Q: The target is a pentapeptide repeat-containing protein from unclassified Nostoc, and the stretch used may be one domain of it. The binder is a 71-residue minibinder.
Target sequence: MDAEELLRRYAAGERDFTRVDLEGSNLSGSNLSGSNLSRAQLAWVNLGGADLTGADLTGNLMDNTLYCNTTLPDGAIIVEATYFD
Starting binder sequence: QTAKEASREHGFAKFFDGDEELADRFADLVEKEIEEGEEIDEEELLKDESEETRSGFLMMKHMLKKIMAAQ

Predicted starting complex, target first:
């Protein structure tokens, strides 16, 4: 699944994205609040400016994923560019 | 392999709304920093750019550094 398809499904009201493969995707500035992204492949994903409030990120692969001005599931905001290893 | 060639091979224009010319220009700048020691003034380069473009550049630079270090 690519970012464009993911965001189309999200806009249509879908929230269950368990185990989706989003490796290398550009999700910058996206609204993914409330999404079930558990066990998703998020390696090399740009989450700069993304809103993940209330999202489920448990069990993810996140190697080299960029967080910058990103709202985390608990509502905290990562302001400075951070790459997860 | 050049940074521009790596950018095209990996489709980095996806971080810039498909703008291949912008992706090429940013890749060339990153290559000069890596290979020639030219420091990028990122604040000046990105001062008028959206958050999406800023984060896209940061992601591209991170990826290019990994790719070019492996060759």
């Amino acid at each position: 699944m690519d970012a464009e398809e993911l965001l189309r499904r999200y806009a249509a009201g879908e929230r269950d994205f368990t185990r989706v493969d989003l490796e290398g995707s550009n999700l910058s500035g996206s609204n993914l609040s409330g999404s079930n992204l558990s066990r998703a492949q998020l390696a090399w994903v740009n989450l700069g400016g993304a809103d993940l409030t209330g999202a489920d990120l448990t069990g993810n692969l996140m190697d080299n994923t960029l967080y910058c001005n990103t709202t985390l599931p608990d509502g905290a905001i990562i302001v400075e560019a951070t790459y997860f290893d | 392999q050049t940074a521009k060639e790596a950018s095209r091979e990996h489709g980095f224009a996806k971080f810039f709304d498909g703008d291949e010319e912008l992706a090429d220009r940013f890749a060339d700048l990153v290559e000069k920093e890596i290979e020639e020691g030219e420091e990028i003034d990122e604040e000046e380069l990105l001062k008028d750019e959206s958050e999406e473009t800023r984060s896209g550049f940061l992601m591209m630079k991170h990826m290019l550094k990994k790719i070019m270090a492996a060759q």
Which part of the target does the binder cover?

A: It covers a patch built from strand residues N64, L66, N69 and Y83 and from loops that include G24 to N26, S28, G29, W44 to N46, G48, G49, C68 and A81. The binder meets it with helix 2, through K14 and F15, and with helix 5, through residues between E51 and K66. Structures and outcomes alike are computed by models, and no experiment has tested them.

Q: Start with helix 5 of the binder. What does H62M do?

A: It makes a far poorer predicted binder, so the baseline stays. H62 packs against target W44, N64 and Y83 and hydrogen-bonds to N64. With M62 the model settles on no dependable placement. Methionine can still offer grease but not that hydrogen bond, which may be the problem.

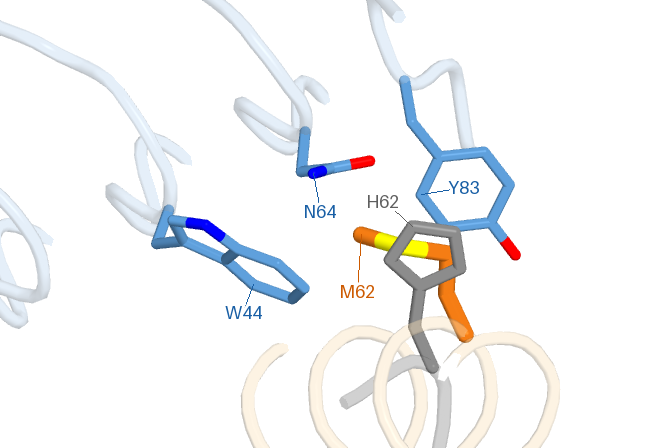
Close-up of H62M, with the old side chain in gray, the new one in orange and target residues W44, N64 and Y83 in blue. Dashes in these pictures mark polar contacts in a single prediction; some don't hold up in repeat predictions, and the text doesn't count them.

Q: And S55Q, one residue for a longer one on the same helix?

A: This replacement falls far behind in the prediction and is dropped. S55 is a small side chain that hydrogen-bonds to target N46. Q55 is also polar, yet the modelled complex loses its definite pose, so size is a likelier fault than polarity.

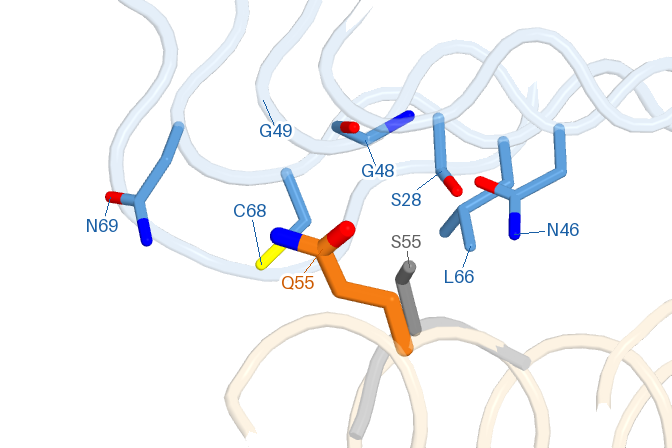
Close-up of S55Q with target residues S28, N46, G48, G49, L66, C68 and N69.

Q: What about K66N, near the end of helix 5?

A: The prediction barely distinguishes the two, and the baseline is kept. K66 packs on target W44, and so does N66. Neither the positive charge nor the extra length of lysine seems to matter much here.

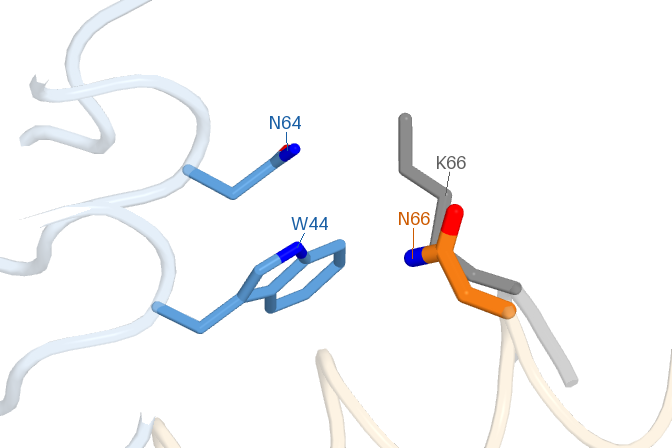
Close-up of K66N with target residues W44 and N64.

Q: Back to position 62: how does H62Y fare?

A: It is predicted to bind far more weakly, so H62 remains. The histidine's packing on W44, N64 and Y83 and its hydrogen bond to N64 have no reliable counterpart in the model of Y62. Tyrosine is aromatic and polar too, so its greater bulk may be what the site resists.

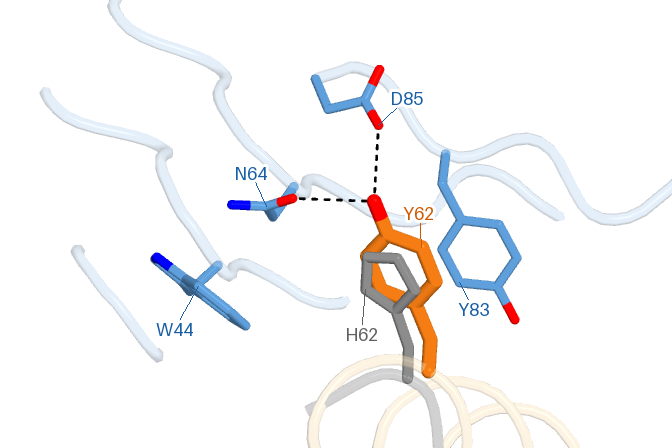
Close-up of H62Y with target residues W44, N64, Y83 and D85.

Q: L58V trims a side chain in the middle of helix 5. What follows?

A: A far poorer predicted binder follows, and the baseline holds. L58's listed contact is a hydrogen bond from its own backbone to target Y83, which V58 could in principle still make. The model gives V58 no trustworthy pose, and the contacts alone don't explain why so small a change costs so much.

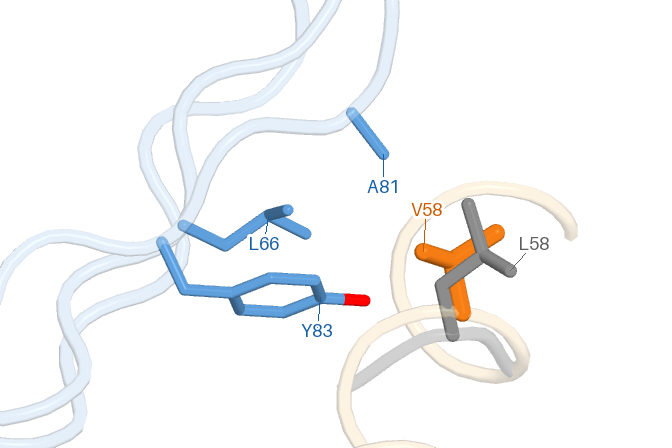
Close-up of L58V with target residues L66, A81 and Y83.

Q: The next step makes three replacements together: F15Y on helix 2, with E51P and E52Q on helix 5. What happens?

A: The trio comes out far behind in the prediction and is not carried forward. In the baseline, F15 packs on target N26 and N46, E51 on N69 and E52 on S28; none of these contacts can be relied on in the new model. Proline tends to disrupt helices, so E51P is a suspect, but the step cannot separate the three.

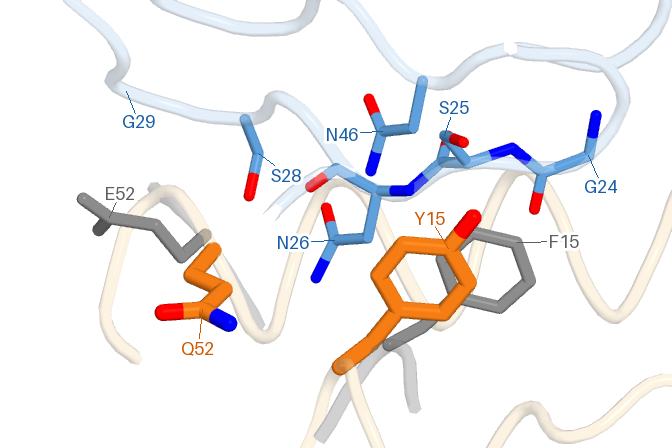
Close-up of F15Y and E52Q, laid onto the earlier design's pose, with target residues G24, S25, N26, S28, G29 and N46.

Q: Another trio: K14D on helix 2, S55T and K66L on helix 5?

A: Together they are predicted to bind far more weakly, and the baseline is unchanged. K14's side chain hydrogen-bonds to the backbone of target G24, while its own backbone bonds to N26; S55 bonds to N46, and K66 packs on W44. No dependable pose replaces these. K14D reverses a charge, which may hurt, but the blame cannot be divided.

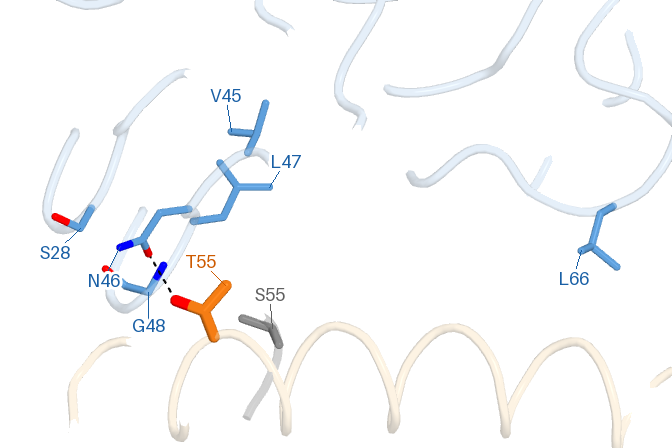
Close-up of S55T with target residues S28, V45, N46, L47, G48 and L66.

Q: And E51D, E52A and L58I, all on helix 5?

A: This set is a far poorer predicted binder and goes no further. It alters the residues that pack on target N69 and S28 and the one whose backbone bonds to Y83, and the model cannot place the result firmly. All three changes are modest on paper, and nothing here shows which one matters.

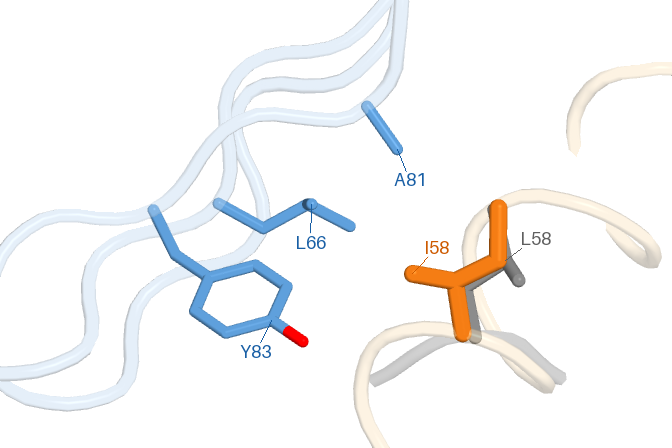
Close-up of L58I with target residues L66, A81 and Y83.

Q: Now F15Y again, this time with S55H and L58H?

A: The prediction puts this combination far behind, so the baseline stands. F15's packing on N26 and N46, S55's bond to N46 and L58's backbone bond to Y83 all lack a dependable successor. S55H puts a larger side chain where serine sits, and L58H a polar one where leucine sits; either might contribute, as might F15Y.

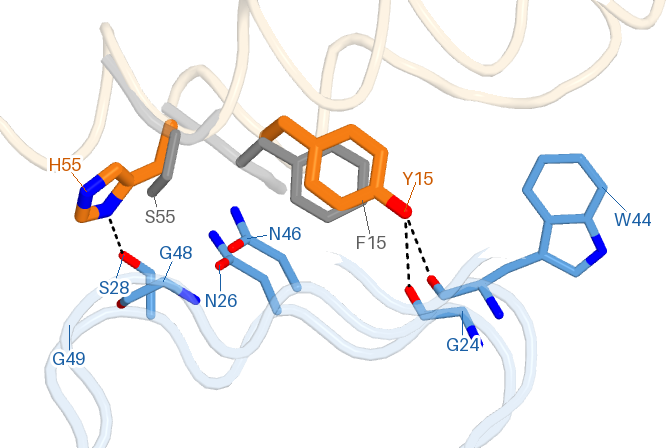
Close-up of S55H and F15Y with target residues G24, N26, S28, W44, N46, G48 and G49.

Q: M59P changes a single residue within helix 5. What is its effect?

A: It is a far poorer predicted binder, and M59 is retained. M59 packs on target W44, V45, N46 and L66, a broad greasy contact. P59 has no reliable pose; proline is a poor fit inside a helix and also gives up methionine's long side chain.

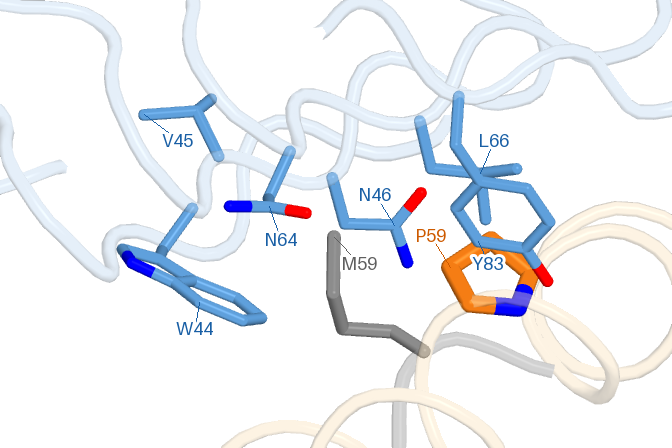
Close-up of M59P, laid onto the earlier design's pose, with target residues W44, V45, N46, N64, L66 and Y83.

Q: What if position 62 takes a long, charged residue, H62R?

A: This one comes out ahead in the prediction and becomes the new baseline. R62 keeps everything H62 does, packing on W44, N64 and Y83 and hydrogen-bonding to N64, while M59 loses its contact with V45. Arginine combines length with strong polarity, which may suit a site that mixes aromatic rings with an asparagine.

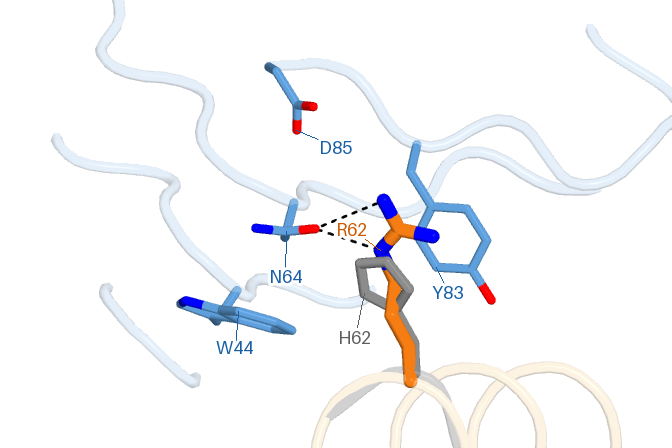
Close-up of H62R with target residues W44, N64, Y83 and D85.

Q: With R62 in place, the next step combines F15W on helix 2, F26Y on helix 3 and E51I on helix 5. How does it do?

A: It is predicted to bind far more tightly, and all three replacements join the baseline. W15 still packs on N26 and N46 and adds S25, as a larger aromatic plausibly can. I51 keeps the packing on N69 but gives up E51's hydrogen bond to it. Residue 26 has no steady target contact before or after. The gain belongs to the trio, since no step isolates its members.

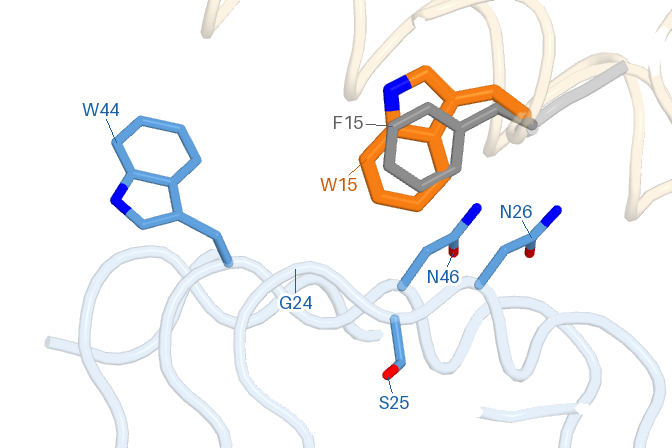
Close-up of F15W with target residues G24, S25, N26, W44 and N46.

Q: Position 55 comes up again, with S55Y. What now?

A: It is a far poorer predicted binder, so S55 stays. Here the new contacts are visible: Y55 packs on G48, G49 and C68 and hydrogen-bonds to N69, and R62 gains a salt bridge with D85. In exchange, S55's bond to N46 disappears, as do I51's packing on N69 and E52's on S28 and G29. The bulky ring probably displaces its neighbors.

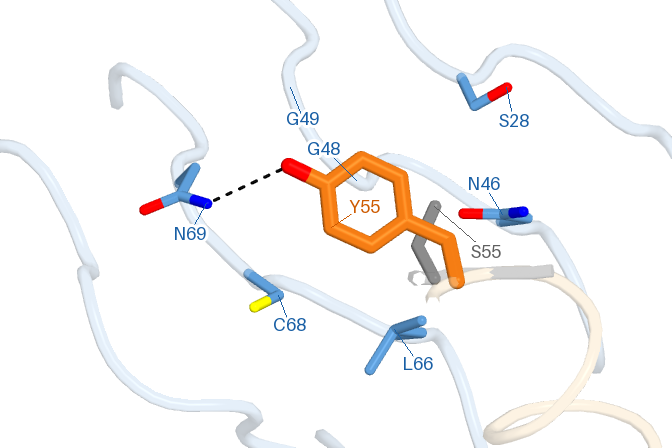
Close-up of S55Y with target residues S28, N46, G48, G49, L66, C68 and N69.

Q: M60F sits on helix 5 too. Does it change anything?

A: Yes, it is a better predicted binder and becomes the baseline. Neither M60 nor F60 steadily touches the target, so any benefit must be indirect. Elsewhere, W15 now reaches G24 and L58 packs on L66, though L58's backbone bond to Y83 is lost. The contacts do not show how F60 brings this about.

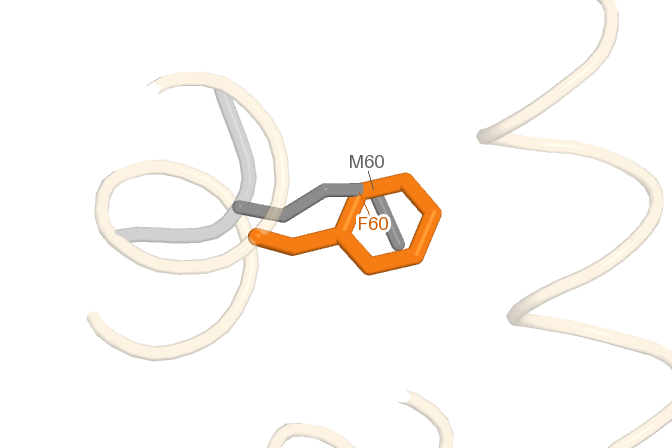
Close-up of M60F, with no target residue near enough to be drawn.

Q: On helix 2, what does K14E do?

A: It comes out behind in the prediction, plainly though not drastically, and K14 is kept. The backbone bond from residue 14 to N26 survives, but the side-chain bond to the backbone of G24 goes, and W15 loses its packing on G24. Swapping a positive charge for a negative one probably suits this spot poorly.

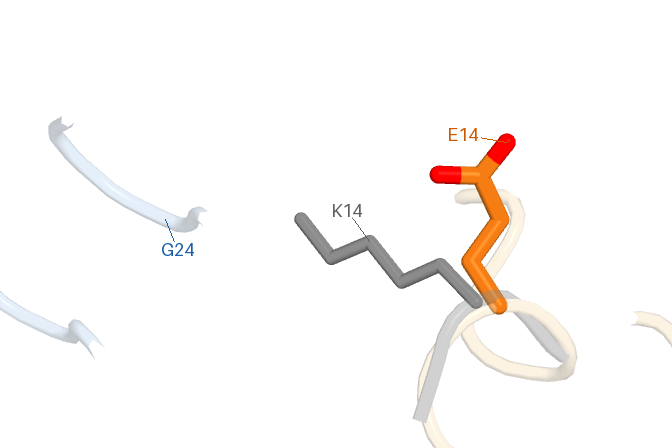
Close-up of K14E with target residue G24.

Q: Then I51F, L58I and R62A together, all on helix 5?

A: The set is predicted to bind far more weakly and is set aside. I51 packs on N69, L58 on L66, and R62 on W44 and Y83 with a hydrogen bond to N64; the new model offers no firm pose. R62A strips away a long polar side chain and may weigh heavily, but the step doesn't isolate it.

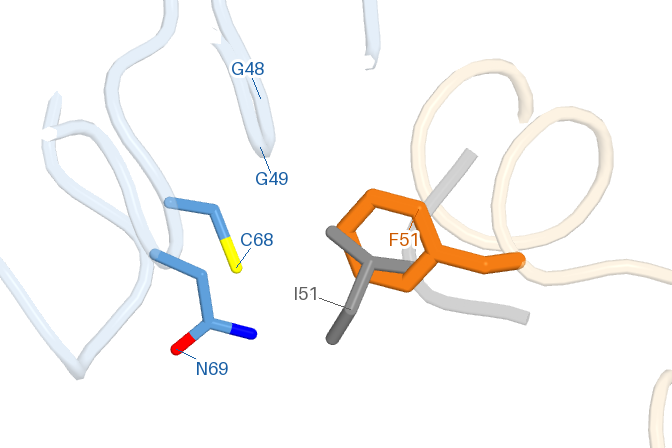
Close-up of I51F with target residues G48, G49, C68 and N69.

Q: And R62F by itself?

A: It falls far behind in the prediction, leaving the baseline as it was. F62 packs on W44, N64 and Y83, yet it cannot replace R62's hydrogen bond to N64. L58 regains its backbone bond to Y83, but contacts from W15 to G24, L58 to L66 and M59 to W44 vanish. Packing alone seems insufficient at this position.

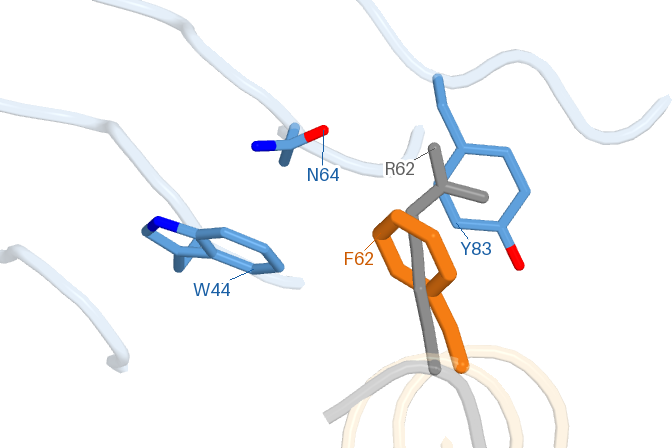
Close-up of R62F with target residues W44, N64 and Y83.

Q: Which design stands as the overall best?

A: It is the baseline that M60F completes, carrying F15W, F26Y, E51I, M60F and H62R. It is a far better predicted binder than the starting design.
Best binder sequence: QTAKEASREHGFAKWFDGDEELADRYADLVEKEIEEGEEIDEEELLKDESIETRSGFLMFKRMLKKIMAAQ

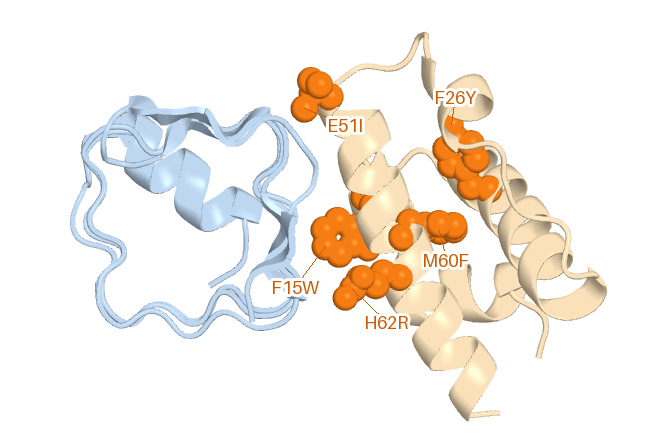
The whole complex, with the target in pale blue, the binder in pale orange and the side chains that differ from the start as orange spheres.

Q: So what does this target want from a binder?

A: The predictions favor a polar side chain at 62 that packs on W44 and Y83 while hydrogen-bonding to N64: arginine is preferred to histidine, while methionine, tyrosine and phenylalanine all fail alone. At 55 they favor small serine, bonded to N46; glutamine and tyrosine fail alone, and threonine and histidine fail only in company. K14 should stay positive to hold G24, since glutamate is worse. L58 tolerates no tested change, though only valine is tried alone, and M59 should not become proline.

A broad aromatic at 15, over the loop from G24 to N26 and N46, and a greasy residue at 51, against N69, look promising, but tryptophan and isoleucine arrive together with F26Y, so their separate worth is unknown. Position 66 is forgiving, at least toward asparagine. Position 60 shows that a residue off the interface can still matter in the prediction. What to avoid, then, is bulk at 55, loss of the hydrogen bond at 62, negative charge at 14 and proline within helix 5.